# Substitutions in a nanobody against a bacterial EthD domain-containing protein

The target was a bacterial EthD domain-containing protein.

Target sequence: MVKAIYLIRRKSDLSTEDFHRYWRDVHGAIAARIPGLRRYVQCHAVTANGDQSEYDGAAEAWFDDMEAVRRAVASPEYAAARADEARFIDLDRTTLIFTEEVPILA

Starting nanobody, numbered sequentially along the chain: QVQLVESGGGLVRPGGSLRLSCAASGSIAAFSVMGWYRQAPGKQRELVARINSGGGTKYADSVKGRFTISRDNAKNAVYLQMNSLKPEDTAVYYCNAALSSNLALDYWGQGTQVTVSS

Predicted structure:
Amino acid sequence: MVKAIYLIRRKSDLSTEDFHRYWRDVHGAIAARIPGLRRYVQCHAVTANGDQSEYDGAAEAWFDDMEAVRRAVASPEYAAARADEARFIDLDRTTLIFTEEVPILA
Amino acid sequence: QVQLVESGGGLVRPGGSLRLSCAASGSIAAFSVMGWYRQAPGKQRELVARINSGGGTKYADSVKGRFTISRDNAKNAVYLQMNSLKPEDTAVYYCNAALSSNLALDYWGQGTQVTVSS
Repeated sequence: MVKAIYLIRRKSDLSTEDFHRYWRDVHGAIAARIPGLRRYVQCHAVTANGDQSEYDGAAEAWFDDMEAVRRAVASPEYAAARADEARFIDLDRTTLIFTEEVPILA
Repeated sequence: QVQLVESGGGLVRPGGSLRLSCAASGSIAAFSVMGWYRQAPGKQRELVARINSGGGTKYADSVKGRFTISRDNAKNAVYLQMNSLKPEDTAVYYCNAALSSNLALDYWGQGTQVTVSS
């Protein structure tokens, strides 16, 4: 099982509220169509100060393995999800890693 | 799997122009960042230009004002217009596509030779 963690920041011309609403209510349904996606969770940042320099959230996506990830990347559903990101994400300041979860406390 | 194929390289005189094209087997919309790198013999591969899916660009200082990167979603291709070519631009040029700005899970073409010589 491979988990992608994708840290994102809102576009500078969006309010925090508009970013989180769009991500949850519009983009979420688009991203959920990606083939091979076993689980998808949006982690919306909880911040006291609203600092633009901090991450606004992280997407967590689970696939069977890296082969499944590569098949997803080749799909039209993945292309649609990535094209939609231009609507709300600062595309120059994203961080993506692929991980293997090791449960410490179940 | 996604493959990238470069074209448009060749031999050109100093001061000439070339236009490189990068075609993808899948949709380029899948990639947050696409770009061109080059490698001259005995040197490290270096960034030439990159473009994000929103159209934002970045150039190496050595090519600013001479090279222009563009992304055409309708033609599913990325281009590099190279003007005022110099002998030091001689290299193999590679197309690259990545899922994120930190270049996680990227794809490379096989490269196209550009030679600037009298």

All structures and binding outcomes described here were computed, and none was measured.

## L99W

When L99W was introduced, the prediction was much looser binding than for the starting design. In CDR3 of the nanobody, Leu99 had rested against the target's Val73, Tyr78 and Leu96, while its backbone formed a hydrogen bond with Arg82. With tryptophan there, the complex could not be modelled reliably. Both residues are hydrophobic, so the likely problem was shape: a broad, rigid indole may not have fitted the space that leucine filled.

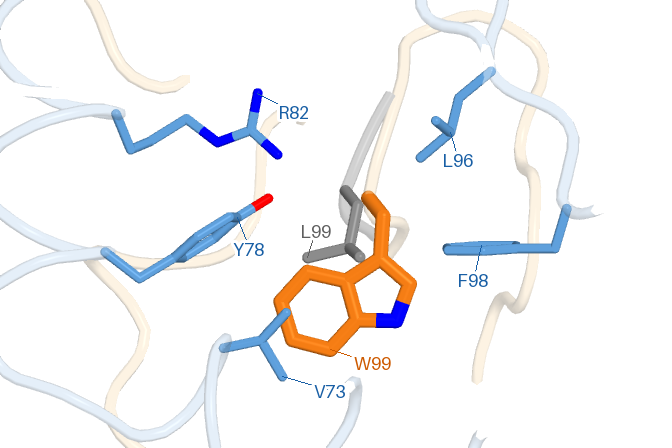
L99W is shown with the old side chain in gray, the new one in orange, and target residues Val73, Tyr78, Arg82, Leu96 and Phe98 in blue. In every panel, a dashed line is a polar contact in that particular model; the description keeps to bonds found in a majority of the models.

## S100F, S101G and Y107I

Introducing S100F, S101G and Y107I lowered predicted binding sharply. Among these CDR3 residues, Ser100 had lain against the target's Leu96, Ser101 had hydrogen-bonded to Asp92 and Thr94, and Tyr107 had touched Val73. The variant had no dependable binding geometry. Added bulk at 100, a more flexible backbone at 101 or the missing ring at 107 could each have contributed, and their effects could not be separated.

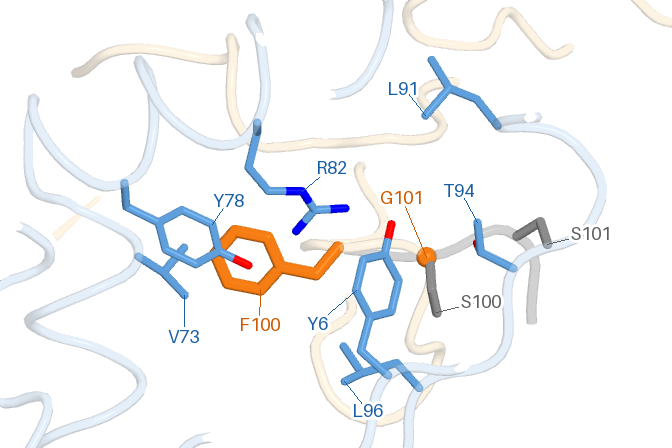
S100F and S101G are laid onto the earlier design's pose, with target residues including Leu91, Thr94 and Leu96.

## A30P, S101N and L105S

Under A30P, S101N and L105S, the modelled interface became far weaker, and the nanobody's placement was uncertain. Ala30 in CDR1 had contacted the target's Tyr78, and Leu105 in CDR3 had met Met66 and Phe98. Proline restricts the backbone, and serine offers little to a hydrophobic patch. Asparagine can form hydrogen bonds, but may not have reproduced those of the shorter Ser101. Any of these changes might explain the loss.

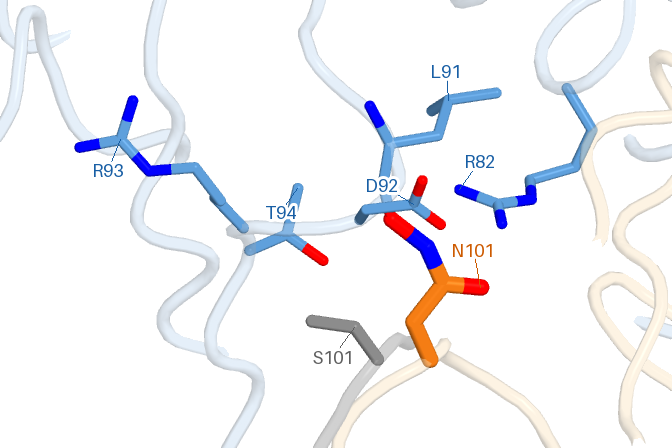
S101N is shown with target residues Arg82, Leu91, Asp92, Arg93 and Thr94.

## A98G

Given A98G, the variant was expected to fall far short of the current lead, still the starting design. The nanobody's Ala98 had made no consistent contact with the target, yet removing its methyl group left no trustworthy model of the complex. The contacts did not explain this. One possibility was that alanine steadied the base of CDR3 and helped position the neighbouring Leu99, whereas glycine allowed too much movement.

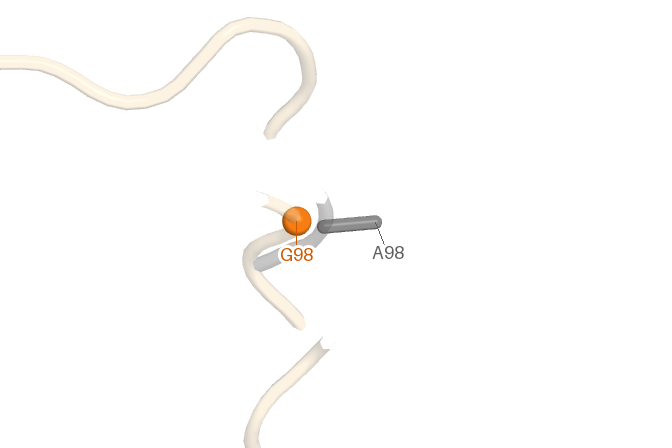
A98G is laid onto the earlier design's pose, with no target residue close enough to be drawn.

## A29L, G54T and A104G

For A29L, G54T and A104G together, the predicted call was greatly reduced binding. Ala29 in CDR1 had sat against the target's Ala79, Gly54 in CDR2 had grazed Leu91, and Ala104 in CDR3 had contacted Leu96. No reliable arrangement emerged for the variant. The larger residues at 29 and 54 may have crowded their surroundings, or glycine at 104 may have cost a useful nonpolar contact.

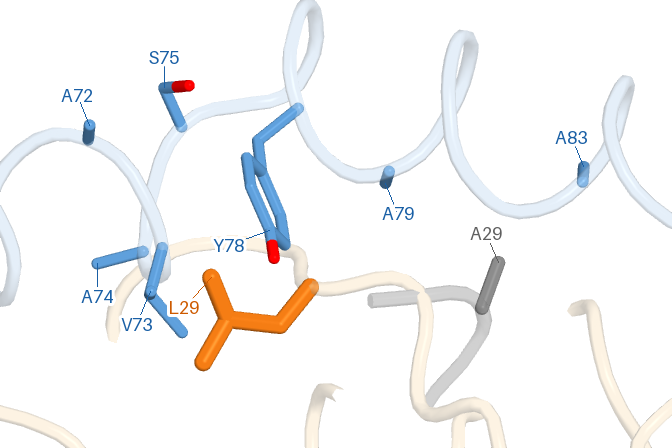
A29L is laid onto the earlier design's pose, with target residues including Ala74, Tyr78, Ala79 and Ala83.

## A30F, L99F and S101L

Taken as a set, A30F, L99F and S101L appeared strongly to disfavor predicted binding. All three enlarged a residue already touching the target: Ala30 at Tyr78, Leu99 at Val73, Tyr78 and Leu96, and Ser101 at Asp92 and Thr94. The prediction did not settle on a convincing complex. As with L99W, an aromatic ring at 99 accompanied a large loss, although here the other substitutions could have been responsible.

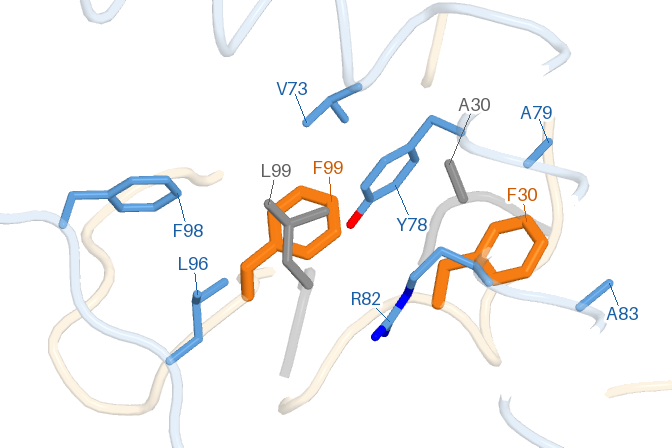
L99F and A30F are shown with target residues including Val73, Tyr78, Ala79, Arg82 and Leu96.

## S101L

When S101L was introduced alone, predicted binding was again much looser, with no credible bound geometry. The nanobody's Ser101 had nestled against the target's Asp92 and hydrogen-bonded to the backbones of Asp92 and Thr94, as well as to the Thr94 side chain. Leucine removed the hydroxyl and put a bulky, branched group against this polar loop, where it probably did not fit. This substitution was sufficient for a large loss, so the preceding variant said little about either phenylalanine.

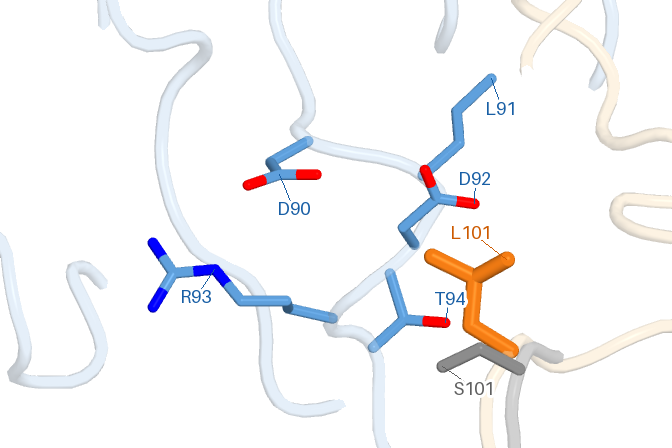
S101L is laid onto the earlier design's pose, with target residues Asp90, Leu91, Asp92, Arg93 and Thr94.

## A29D

Introducing A29D lowered predicted binding to the target. In CDR1, the contact between Ala29 and the target's Ala79 gave way to a salt bridge between Asp29 and Arg82, and the nanobody shifted. CDR3 gained contacts along the target's strand, at Leu96, Ile97 and Phe98. Meanwhile, the nanobody's Val2, Ala30 and Phe31 lost their contacts with Ala74, Tyr78 and Val73, respectively. The new charge pair apparently did not repay the loss of packing against the helices.

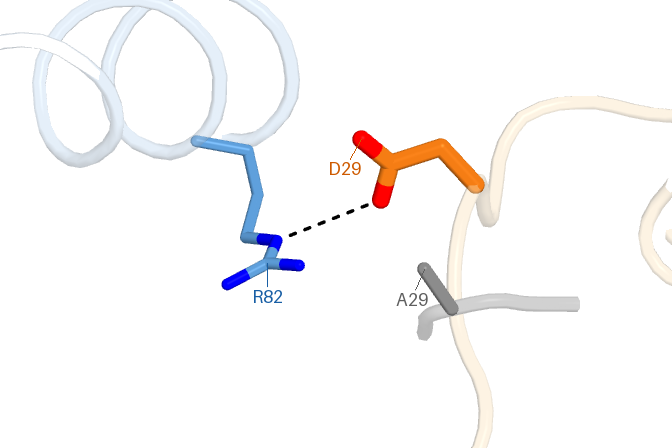
A29D is shown with target residue Arg82, with the old binder laid onto the new pose.

## S27D, A30T and F31G

Under the CDR1 substitutions S27D, A30T and F31G, the computed interface became weaker. Ser27 had brushed the target's Ala79, whereas Asp27 found no steady partner. Thr30 only skimmed Ala79 and Arg82, in place of alanine's contact with Tyr78. Gly31 formed a backbone hydrogen bond to Arg82, but the contact between the phenylalanine and Val73 was gone. The nanobody's Val2, Ala29 and Ser100 also lost contacts. Reduced packing was a plausible cause, though no single substitution could be blamed.

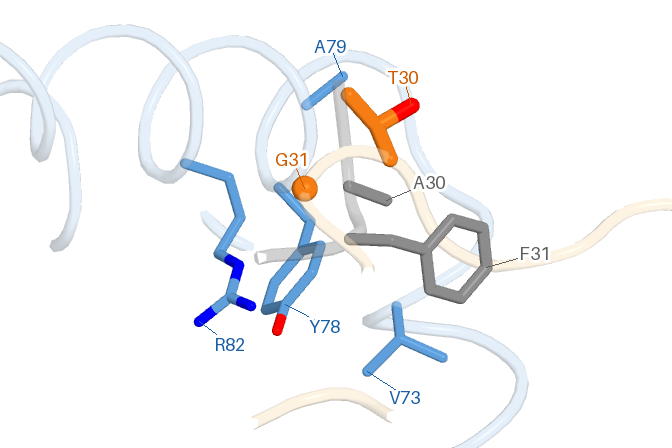
A30T and F31G are shown with target residues Val73, Tyr78, Ala79 and Arg82.

## S32Q

Given S32Q, the variant was expected to surpass the current lead in binding the target. Ser32 in CDR1 had only just reached the target's Arg82. Gln32 lay against Arg82 and Thr94 and formed hydrogen bonds with Tyr6, Glu85 and Thr94. Its greater length, with an amide able to donate and accept hydrogen bonds, probably let it engage polar groups beyond the reach of serine. The nanobody's Asn52 lost its contact with Leu91, but S32Q was carried forward in the new lead.

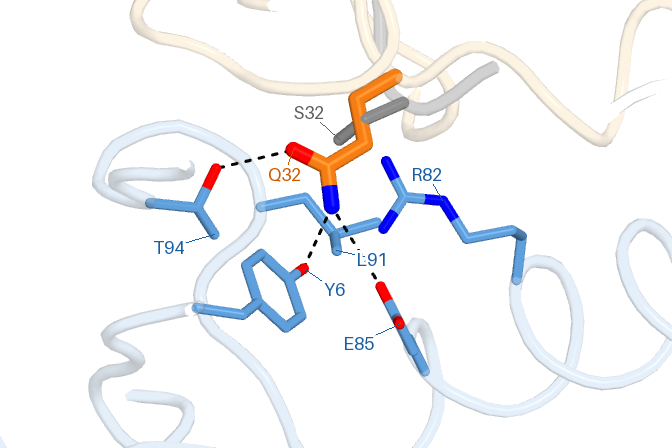
S32Q is shown with target residues Tyr6, Arg82, Glu85, Leu91 and Thr94.

## A30G

For A30G, made on the S32Q design, the predicted call was enhanced binding. Ala30 had contacted the target's Tyr78 and, in this background, formed a backbone hydrogen bond to Arg82. Gly30 kept only the hydrogen bond. In CDR2, Arg50 gained a salt bridge to the target's Asp92, Asn52 returned to Leu91, and Ser53 met Arg82. The nanobody's Val2, Phe31 and Leu99 lost contacts with Ala74, Val73 and Tyr78, respectively.

Glycine's small size and backbone freedom may have let CDR2 settle closer to the target, outweighing those losses. The current lead now carried S32Q and A30G.

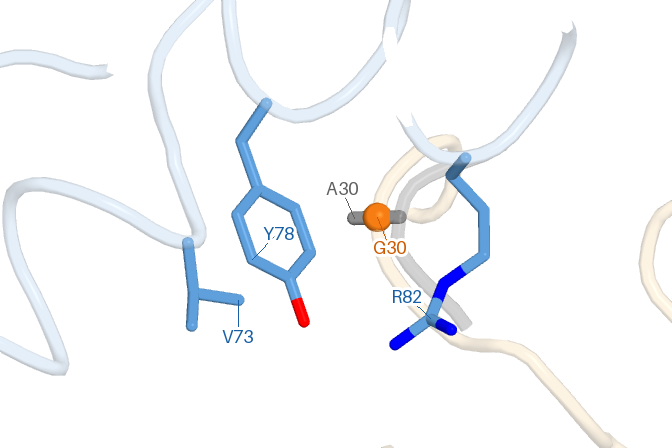
A30G is shown with target residues Val73, Tyr78 and Arg82.

## D106S

Taken on its own, D106S appeared to leave predicted binding about the same. Neither aspartate nor serine at this CDR3 position held a consistent contact with the target, which suggested that the negative charge mattered little. The nanobody's Lys58 gained a contact with the target's Asp92, without evident benefit. The substitution was not carried forward.

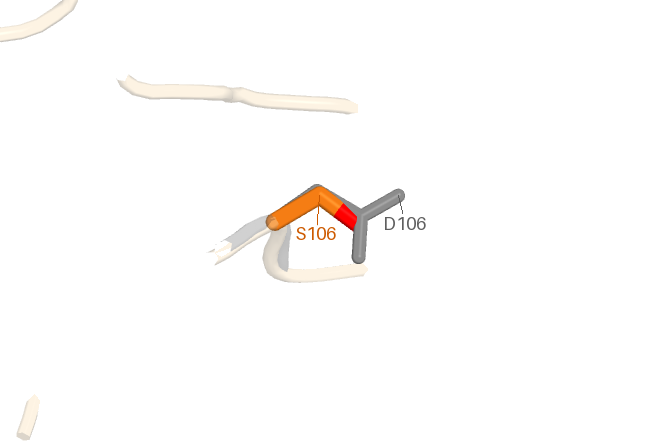
D106S is shown, with no target residue close enough to be drawn.

## S100L

When S100L was introduced into the current lead, the prediction was much looser binding. Ser100 in CDR3 had touched the target's Leu96, so a hydrophobic replacement might have seemed a natural match. However, the leucine variant could not be placed on the target with confidence. There was probably too little room beside the strand for a larger side chain, a reading also consistent with the earlier variant containing S100F.

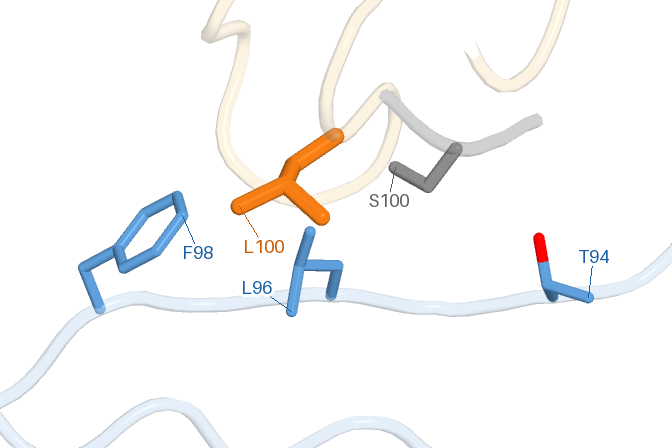
S100L is laid onto the earlier design's pose, with target residues Thr94, Leu96 and Phe98.

## G30S, A104P and Y107F

Introducing G30S, A104P and Y107F lowered predicted binding greatly and left the bound arrangement unresolved. In the current lead, Gly30 hydrogen-bonded through its backbone to the target's Arg82, Ala104 contacted Leu96, and Tyr107 only grazed Arg70. Serine restored a side chain where removing one had helped, proline may have distorted CDR3, and phenylalanine lacked the tyrosine hydroxyl. Their individual contributions remained unknown.

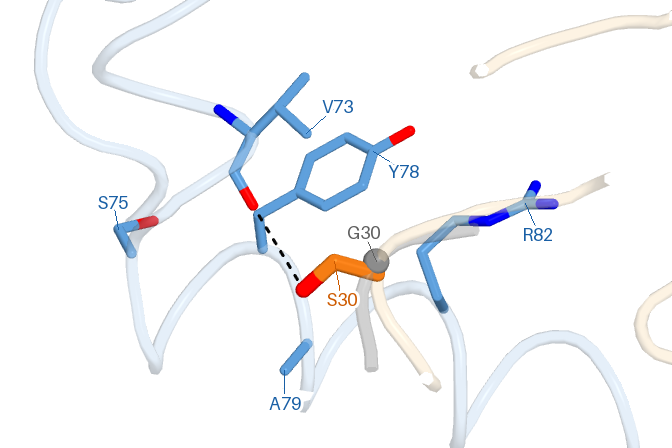
G30S is shown with target residues Val73, Ser75, Tyr78, Ala79 and Arg82.

## Q32N, S101P and L103G

Under Q32N, S101P and L103G, the modelled interface became stronger. Asn32 gave up the glutamine's hydrogen bonds to the target's Tyr6, Glu85 and Thr94, but stayed against Arg82 and Leu91 and bonded to the Leu91 backbone. Pro101 rested against Asp92 and Thr94 without the hydrogen bonds that serine had made. Position 103 had no steady target contact as either leucine or glycine.

The nanobody's Ser100 left Leu96 and formed hydrogen bonds to the backbone and side chain of Thr94, while Phe31 regained Val73. The salt bridge from Arg50 to Asp92 was lost, as was a backbone hydrogen bond from Asn102 to Thr94.

The hydrogen bonds of Ser101 were therefore dispensable in this setting. Proline's compact ring may have fitted where leucine did not, and held CDR3 in a useful shape. No substitution could be credited alone, and all three entered the current lead.

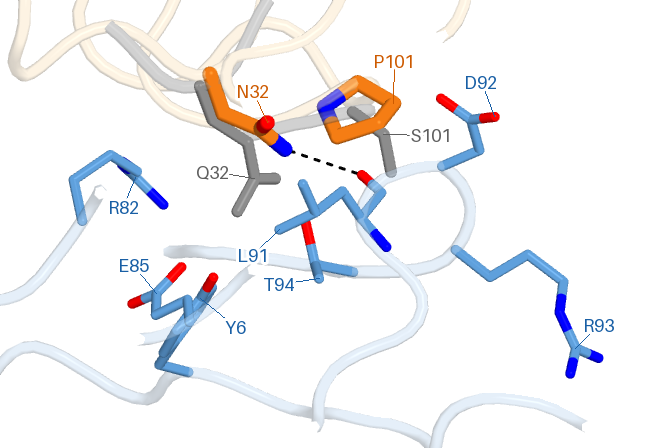
Q32N and S101P are shown with target residues including Arg82, Glu85, Leu91, Asp92 and Thr94.

## G30M, R50H and N102S

Given G30M, R50H and N102S, the variant was expected to bind far less well than the current lead, and it yielded no dependable complex. Gly30 had maintained its backbone hydrogen bond to the target's Arg82, and Arg50 had only lightly touched Asp92. Asn102 had lain against Thr95 and hydrogen-bonded to the Leu96 backbone. Methionine may have crowded CDR1, or serine may have been too short to hold the strand, and a role for histidine could not be excluded.

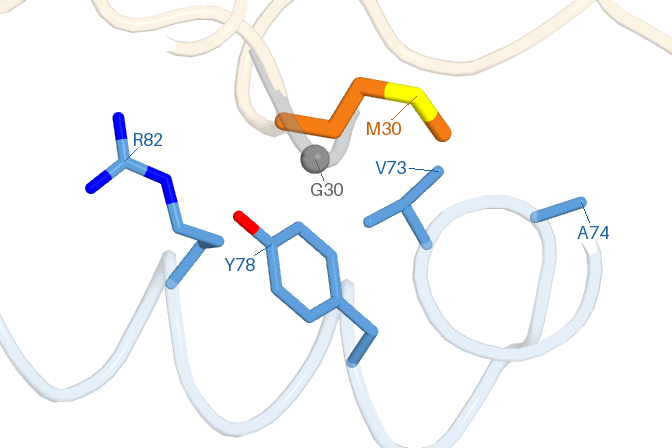
G30M is shown with target residues Val73, Ala74, Tyr78 and Arg82.

## The final design

The best design overall carried A30G, S32N, S101P and L103G. It was predicted to bind far better than the starting nanobody, with a confidently modelled interface.

Final sequence: QVQLVESGGGLVRPGGSLRLSCAASGSIAGFNVMGWYRQAPGKQRELVARINSGGGTKYADSVKGRFTISRDNAKNAVYLQMNSLKPEDTAVYYCNAALSPNGALDYWGQGTQVTVSS

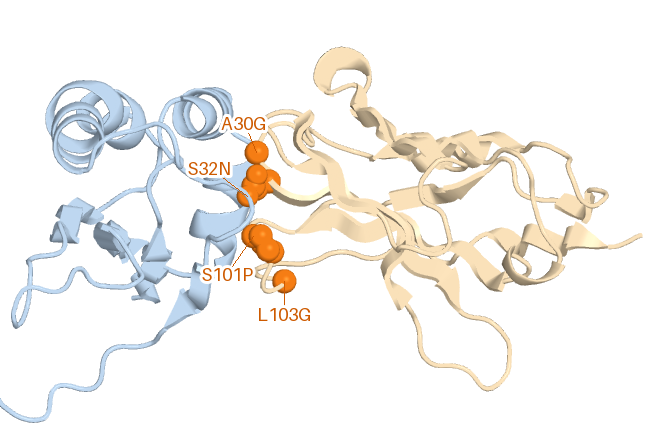
The whole final complex is shown with the target in pale blue, the binder in pale orange, and side chains that differ from the start as orange spheres.

## What the predictions favored

The predictions favored a binder that joined the target's helical patch around Val73 and Arg82 to the loop and strand running from Leu91 to Phe98. In the final design, the nanobody's Leu99 spanned these surfaces, contacting Val73, Leu96 and Phe98 and hydrogen-bonding through its backbone to Arg82. Nonpolar support came from the binder's Ala29 at Ala79, Phe31 at Val73, Ala104 at Leu96 and Leu105 at Arg70.

In CDR1, glycine was preferred to alanine at 30, and an amide side chain suited 32: glutamine as a single substitution, and asparagine in combination. In CDR2, Asn52 engaged the target's Leu91 and Asp92, while Ser53 met Arg82. Along the target's loop and strand, the models favored compact CDR3 residues: Ser100 bonding to Thr94, serine or proline at 101, and Asn102 reaching the Leu96 backbone.

The clearest substitutions to avoid, each predicted to weaken binding on its own, were tryptophan at 99, leucine at 100 or 101, glycine at 98 and aspartate at 29. Across these variants, the predictions favored close fit and small or polar residues at the tight positions over added hydrophobic bulk, and a new salt bridge was no guarantee of improvement.